# Changing a nanobody's interface, one mutant at a time

The target was the beta-lactamase hydrolase-like protein phosphatase-like domain-containing protein from Rhodospirillales.

Target sequence: MAIRQPAKVGKLLAGEQPSGDDLDVLKAQGVRSVVNLREDGERDRPSIPAEEGRQAEALGLSFVHLPVTVPELSPELVEQFRRTVDALPGPVYVHCGLGQRAVTLALIVDAQDTGASAEDAIRDAERQGFEITPEVKTFIRTQLDRD

Starting nanobody, numbered sequentially along the chain: QVQLQESGGGLVQAGGSLRLSCAASGGTSSIRTMAWFRQAPGKAREFAAGILWRTGRTDYEDSVKGRFTISRDNAKNTMYLQMNSLKPEDTAVYYCAAAKLAIYNPWSRPGLYDYWGKGTQVTVSS

Here is the predicted structure of the unmutated complex.
Amino acid sequence: MAIRQPAKVGKLLAGEQPSGDDLDVLKAQGVRSVVNLREDGERDRPSIPAEEGRQAEALGLSFVHLPVTVPELSPELVEQFRRTVDALPGPVYVHCGLGQRAVTLALIVDAQDTGASAEDAIRDAERQGFEITPEVKTFIRTQLDRD
Amino acid sequence: QVQLQESGGGLVQAGGSLRLSCAASGGTSSIRTMAWFRQAPGKAREFAAGILWRTGRTDYEDSVKGRFTISRDNAKNTMYLQMNSLKPEDTAVYYCAAAKLAIYNPWSRPGLYDYWGKGTQVTVSS
């Protein structure tokens, strides 16, 4: 794979945008669905969502596009993300460009289910090689820490 | 909050036509997919037709393909379902559904849709 090893976050896999060749490898590893979180018009991507969708369909993978930007992170978006991944055949691979948005949403949902603290969730993501910026760490803490 | 309102249902003879409309209001800029589902008495709700809101790409359930045409009017935030060559087995409540995500496949999973209309009855008599 040209992309880095996906993060394992509960039942989700999260990481970078896959090329068509990366999609083949992900399918061979058991992935059944792909969620693209990139905003329309993002640069430095292997394909636009329509092309990624055709590639996924040709491999028998489910594919949806749920655009996310960091400024638009919200509790409503977290709930939307949860419903989306729960409605798809698993295992589900979630991606953005470099992986931060994908890992963030995945770890919030997993921590909500397991009761993990925000700090533990952030540490696990960083241990798996994914950078989380201070702005996004603040959002994670808001979602997982009471009051 | 997005609200969906169906219209255009009714009673029609087999072989006839109907055009359903679904008007969306509220925070509609977030909608990327709209679809028609239908539910016959005693059956599960099933996908009939869908459209990607921004590109116009469509998909159809096999039993309606060639007879039904989904379309959109982005200026009015309204989706249409032109139903031709209607059969008694098309009798159902037709629901408008909308999603904030762009669905490329599978279109048929109701859990992917965020908003639902109340439905409009279509009855096709012999």
């Amino acid at each position: 794979m040209a992309i880095r090893q996906p993060a394992k976050v509960g039942k989700l896999l999260a990481g970078e945008q896959p090329s068509g060749d990366d999609l083949d490898v992900l399918k061979a590893q058991g992935v059944r669905s792909v969620v693209n979180l990139r905003e329309d018009g993002e640069r430095d991507r292997p394909s636009i969502p329509a092309e990624e969708g055709r590639q996924a369909e040709a491999l028998g993978l489910s594919f949806v596009h749920l655009p996310v930007t960091v400024p638009e992170l919200s509790p409503e978006l977290v709930e939307q993300f949860r419903r989306t991944v729960d409605a798809l055949p698993g295992p589900v691979y979630v991606h953005c460009g470099l992986g931060q948005r994908a890992v963030t949403l995945a770890l919030i949902v997993d921590a909500q289910d397991t009761g993990a603290s925000a700090e533990d969730a952030i540490r696990d993501a960083e241990r798996q090689g994914f950078e989380i910026t201070p702005e996004v760490k603040t959002f994670i803490r808001t979602q997982l820490d009471r009051d | 909050q997005v609200q969906l309102q169906e219209s255009g249902g009714g009673l029609v003879q087999a072989g006839g036509s109907l055009r359903l409309s679904c008007a969306a209001s509220g925070g509609t800029s977030s909608i990327r997919t709209m679809a028609w589902f239908r539910q016959a008495p005693g059956k599960a709700r099933e996908f009939a037709a869908g459209i990607l809101w921004r590109t116009g790409r469509t998909d159809y359930e096999d039993s309606v393909k060639g007879r039904f045409t989904i379309s959109r009017d982005n200026a009015k935030n309204t989706m249409y379902l032109q139903m031709n060559s209607l059969k008694p087995e098309d009798t159902a409540v037709y629901y408008c559904a909308a999603a904030k995500l762009a669905i490329y496949n599978p279109w048929s999973r109701p859990g992917l849709y965020d908003y639902w209309g109340k439905g409009t009855q279509v009855t096709v008599s012999s």

All structures and outcomes here came from computational prediction, and none was confirmed by experiment.

## 1. R32→I + L101→Y + D114→Q

The mutant R32→I + L101→Y + D114→Q was far inferior by the score to the starting nanobody, which remained the baseline. Originally, binder R32 formed a salt bridge with target D40 and lay against P67. Binder L101 rested on target V64, L66 and T84, while binder D114 hydrogen-bonded to target Q80 and paired with R83. The mutant could not be placed reliably on the target, and no single change could be blamed.

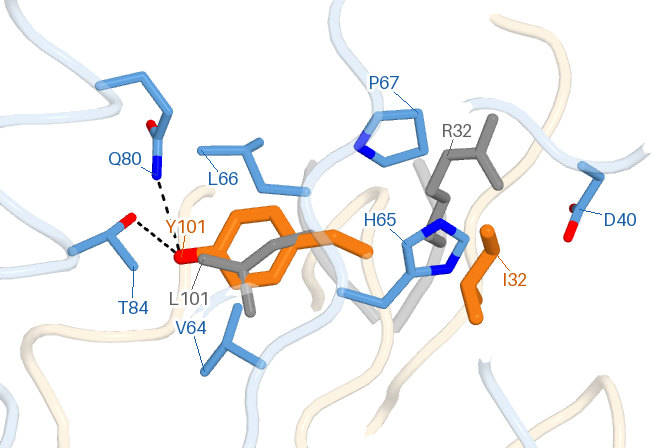
L101→Y and R32→I are shown with old side chains in gray, new ones in orange, and target residues including D40, V64 and L66 in blue. These views use one predicted model apiece and draw its polar contacts as dashes; the discussion ignores those that don't recur across predictions.

## 2. L101→Y

On its own, L101→Y greatly reduced predicted binding and was discarded. Leucine had fitted against target V64, L66 and T84, whereas tyrosine left no trustworthy binding arrangement. This change was therefore enough to disrupt the model, probably because the aromatic ring was too bulky for the patch.

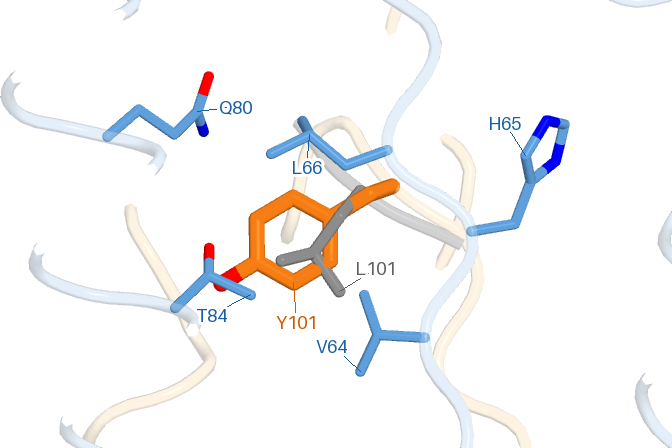
L101→Y is shown beside target V64, L66 and T84.

## 3. A102→T + R109→L

With A102→T + R109→L, the modelled interaction got stronger, and this mutant became the baseline. Binder T102 kept alanine's backbone hydrogen bond to target H65. Binder R109 had bonded to the backbone of target A87 and touched P89; leucine settled against target L88 instead. That hydrophobic contact may have helped, although neither change was tested alone. The gain came despite a lost salt bridge between binder R57 and target E57.

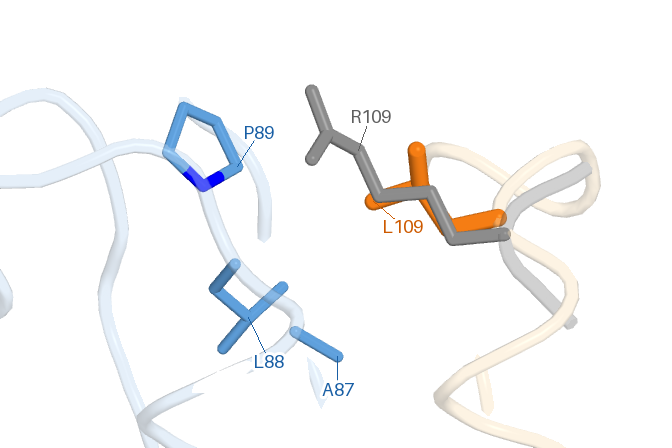
R109→L is shown with target A87, L88 and P89.

## 4. T55→S

T55→S left predicted binding essentially unchanged, so the baseline stood. Neither threonine nor serine at this CDR2 position made a lasting contact with the target, which plausibly explained why removing a methyl group mattered little.

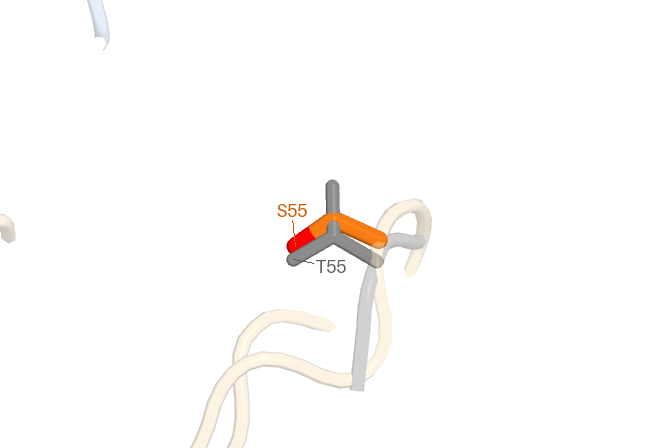
T55→S is shown with no target residue close enough to draw.

## 5. T55→S + L101→V + S108→G

The combination T55→S + L101→V + S108→G was superior by the score, and all three changes entered the baseline. Binder V101 still touched target V64 and L66 but no longer reached T84. Binder positions 55 and 108 had no persistent contacts before or after. Elsewhere, binder K100 gained a hydrogen bond to target Q80, and binder L112 reached target V64. The smaller valine or the flexible glycine may have let CDR3 settle more closely, but their effects could not be separated.

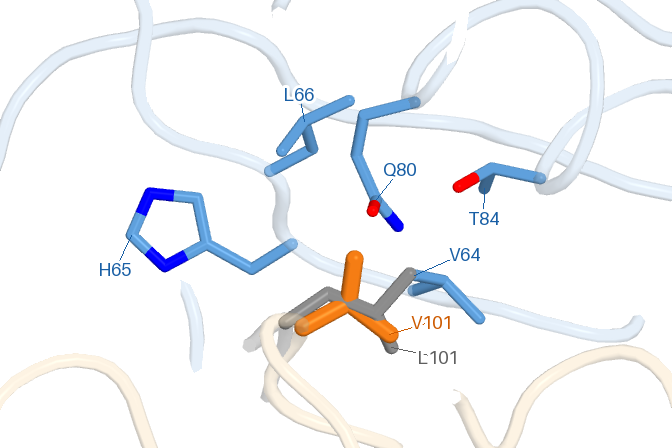
L101→V is shown near target V64, L66, Q80 and T84.

## 6. R32→A

After R32→A, the modelled interaction was about as strong as before, and the change was not adopted. Alanine gave up this CDR1 residue's salt bridge to target D40 and its contact with P67. The bond from binder K100 to target Q80 also disappeared. The salt bridge apparently contributed little, as can happen when water competes for the charges.

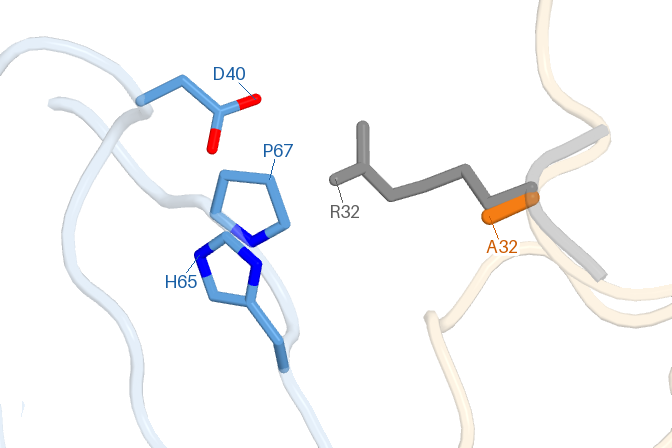
R32→A is shown with target D40, H65 and P67.

## 7. L109→V + D114→H

Predicted binding was reduced by L109→V + D114→H, and the baseline was retained. The shorter valine touched target A87 in place of L88, while histidine exchanged a salt bridge with target R83 for contact with Q80. Binder K100 now bonded to target Q80 through backbone, and binder Y113 gained a backbone hydrogen bond to target R83. Losing either the L88 contact or the charge pair could have accounted for the decline.

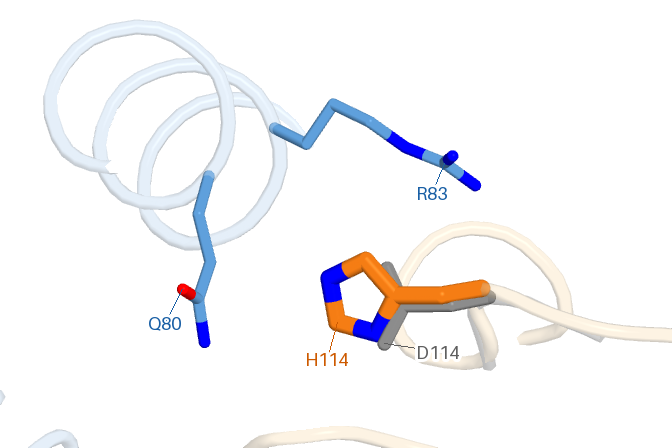
D114→H is shown beside target Q80 and R83.

## 8. K100→A + V101→H

K100→A + V101→H made the modelled interaction much weaker and was set aside. Binder K100 had lain against target Q80 and hydrogen-bonded to it, although it sat near the like charge of target R83. Alanine only grazed target P67 and Q80. Binder H101 kept contact with target V64 and L66, and both it and binder D114 gained hydrogen bonds to target Q80. Those bonds presumably failed to offset the loss of lysine's packing, the placement of a polar ring on a hydrophobic patch, or both.

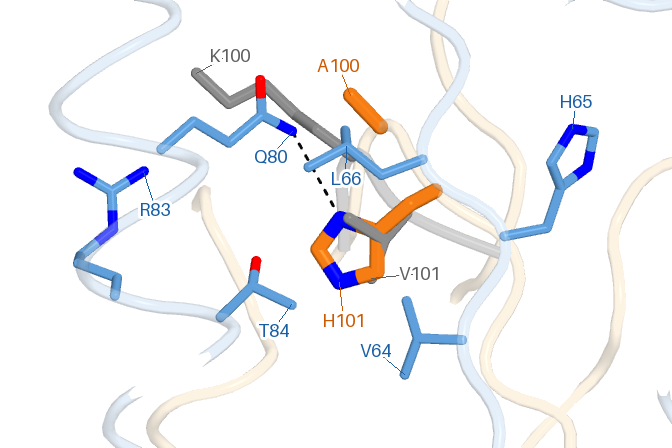
V101→H and K100→A are shown with target V64, L66, Q80 and R83.

## 9. Y104→S + L112→N

By the score, Y104→S + L112→N was far inferior, and neither change was kept. Binder Y104 had covered target P49, A50 and F63, and binder L112 had nestled among target V64, T84, A87 and L88. With small polar residues at both positions, no dependable complex emerged. The pair likely removed hydrophobic anchoring, though each change's share was unclear.

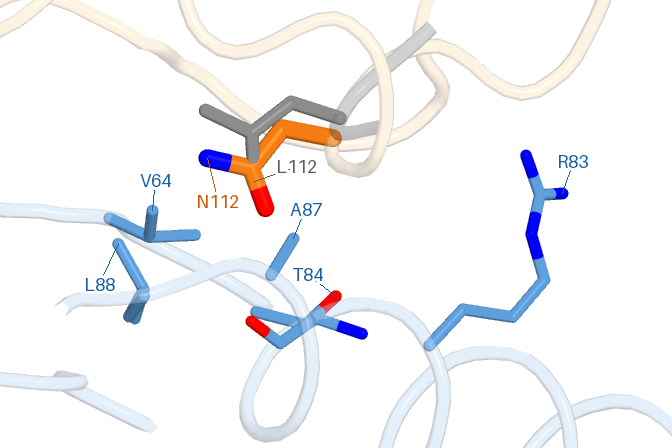
L112→N is shown among target V64, T84, A87 and L88.

## 10. T102→Q + Y104→I

T102→Q + Y104→I sharply reduced predicted binding, leaving the baseline in place. Both positions preserved their backbone hydrogen bonds, to target H65 and F63 respectively. Isoleucine, however, touched target G53 and F63 and missed P49 and A50. Losing the broad tyrosine ring was a plausible cause, but glutamine could also have contributed.

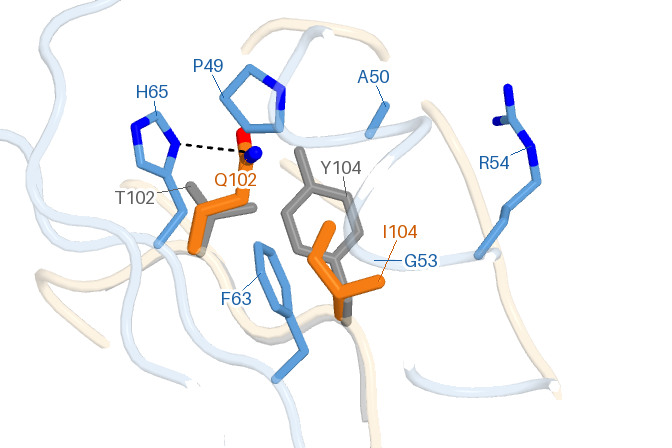
Y104→I and T102→Q are shown with target P49, A50, G53, F63 and H65.

## 11. D114→N

Predicted binding improved with D114→N, which joined the baseline. Aspartate's salt bridge to target R83 gave way to a hydrogen bond from asparagine to target Q80. Binder Y113 gained a backbone hydrogen bond to target R83, while binder K100 lost its bond to target Q80. A neutral amide of similar size seemed to suit this polar network better, even with a positive target residue nearby.

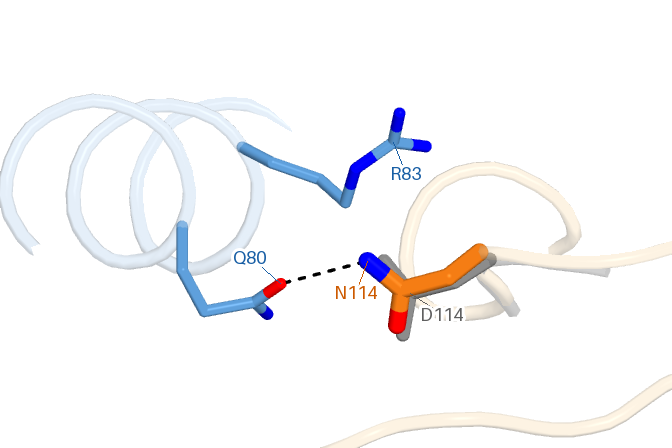
D114→N is shown with target Q80 and R83.

## 12. V101→S

The modelled interaction got weaker with V101→S, so valine stayed. Serine maintained contact with target L66 but lost V64, and the backbone bond between binder Y113 and target R83 vanished. Together with the tyrosine result, this suggested that position 101 needed a hydrophobic side chain of moderate size.

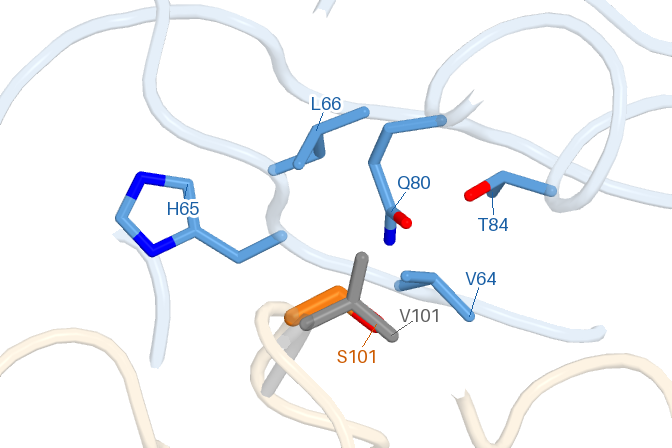
V101→S is shown next to target V64 and L66.

## 13. R32→Q

R32→Q was about level with the baseline by the score and did not replace it. Glutamine held neither of arginine's contacts with target D40 and P67, while binder G111 gained a backbone hydrogen bond to target R83. As with alanine, the arginine appeared dispensable.

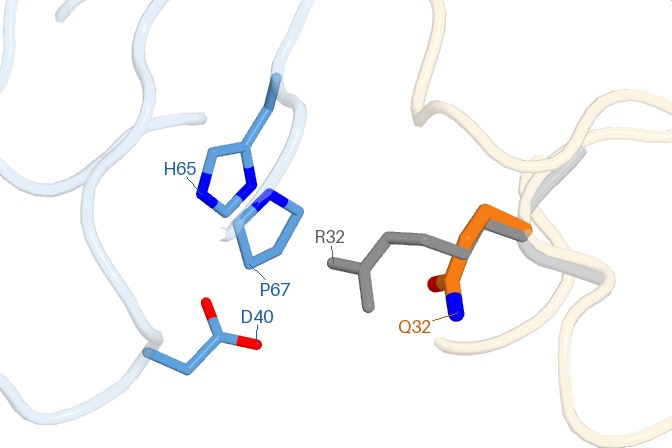
R32→Q is shown near target D40, H65 and P67.

## 14. T102→R + Y104→W + Y113→N

For T102→R + Y104→W + Y113→N, predicted binding was greatly reduced, and the mutant was dropped. All three positions kept their backbone hydrogen bonds. Binder R102 added a salt bridge to target D40, plus packing and another hydrogen bond with H65, but binder R32 and R54 both lost their bridges to target D40. Tryptophan touched target A50, G53 and F63 without reaching P49. The new arginine may have displaced existing partners, or the larger ring may have fitted poorly.

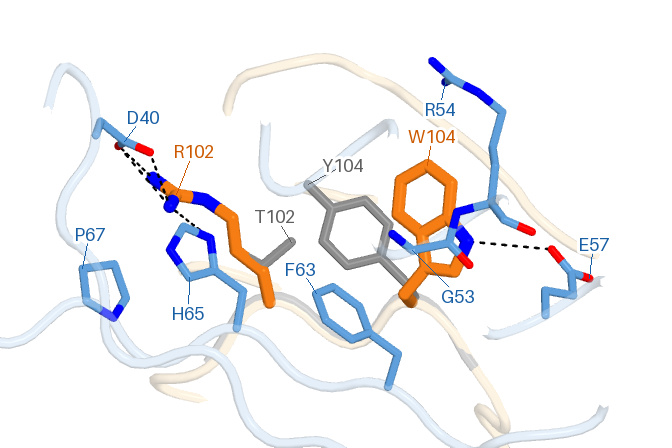
Y104→W and T102→R are shown with target D40, G53, F63 and H65.

## 15. L112→S

L112→S proved inferior by the score and was not carried forward. Where leucine had spanned target V64, T84, A87 and L88, serine merely brushed A87. This single change supported the idea that binder L112 served as a hydrophobic anchor.

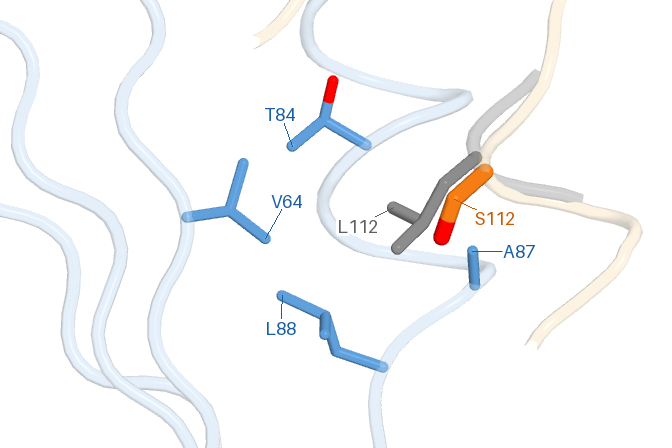
L112→S is shown with target V64, T84, A87 and L88.

## 16. R54→N + N114→H

R54→N + N114→H weakened the modelled interaction, and the baseline held. In CDR2, binder N54 lost arginine's salt bridge to target D40 and found no stable substitute. Binder H114 lay against target R83, giving up asparagine's hydrogen bond to Q80. Either loss could have mattered, since neither change was tested alone.

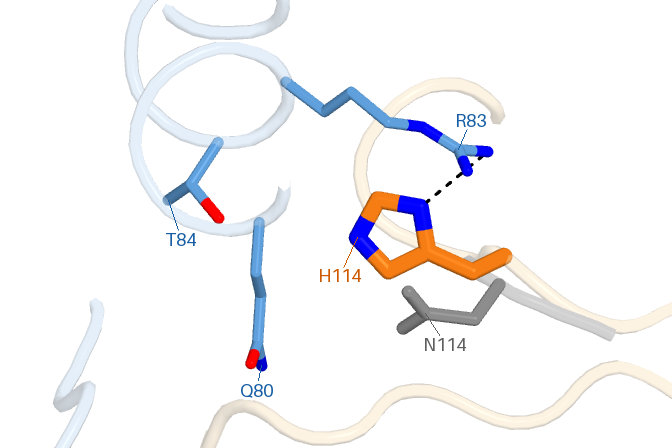
N114→H is shown beside target Q80, R83 and T84.

## What the predictions favored

The best design was mutant 11, which carried T55→S + L101→V + A102→T + S108→G + R109→L + D114→N. It was far superior to the starting nanobody by the score, and its interface was predicted with confidence.

Final sequence: QVQLQESGGGLVQAGGSLRLSCAASGGTSSIRTMAWFRQAPGKAREFAAGILWRSGRTDYEDSVKGRFTISRDNAKNTMYLQMNSLKPEDTAVYYCAAAKVTIYNPWGLPGLYNYWGKGTQVTVSS

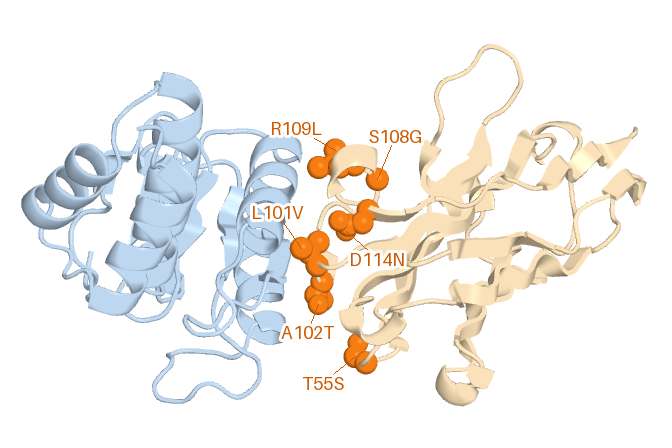
The whole final complex is shown with the target in pale blue, the binder in pale orange, and side chains that differ from the start as orange spheres.

CDR3 carried most of the modelled interface. Binder T102, Y104 and N105 formed backbone hydrogen bonds with the target strand containing F63 and H65. Around that pairing, the predictions favored a compact hydrophobic residue at binder position 101, against target V64 and L66, and leucine at binder position 112, against target V64, T84, A87 and L88. They also leaned toward binder Y104 over target P49, A50 and F63, and binder L109 against target L88, although those positions were only changed in combinations.

Among polar contacts, the predictions preferred asparagine to aspartate at binder position 114, facing target Q80. Binder R54 seemed worth keeping opposite target D40, on less direct evidence, whereas binder positions 32 and 55 tolerated the single changes tried.

The predictions argued most clearly against tyrosine or serine at binder position 101 and serine at 112. More tentatively, they disfavored replacing binder Y104, putting histidine at 101 or 114, and crowding target D40 with another arginine.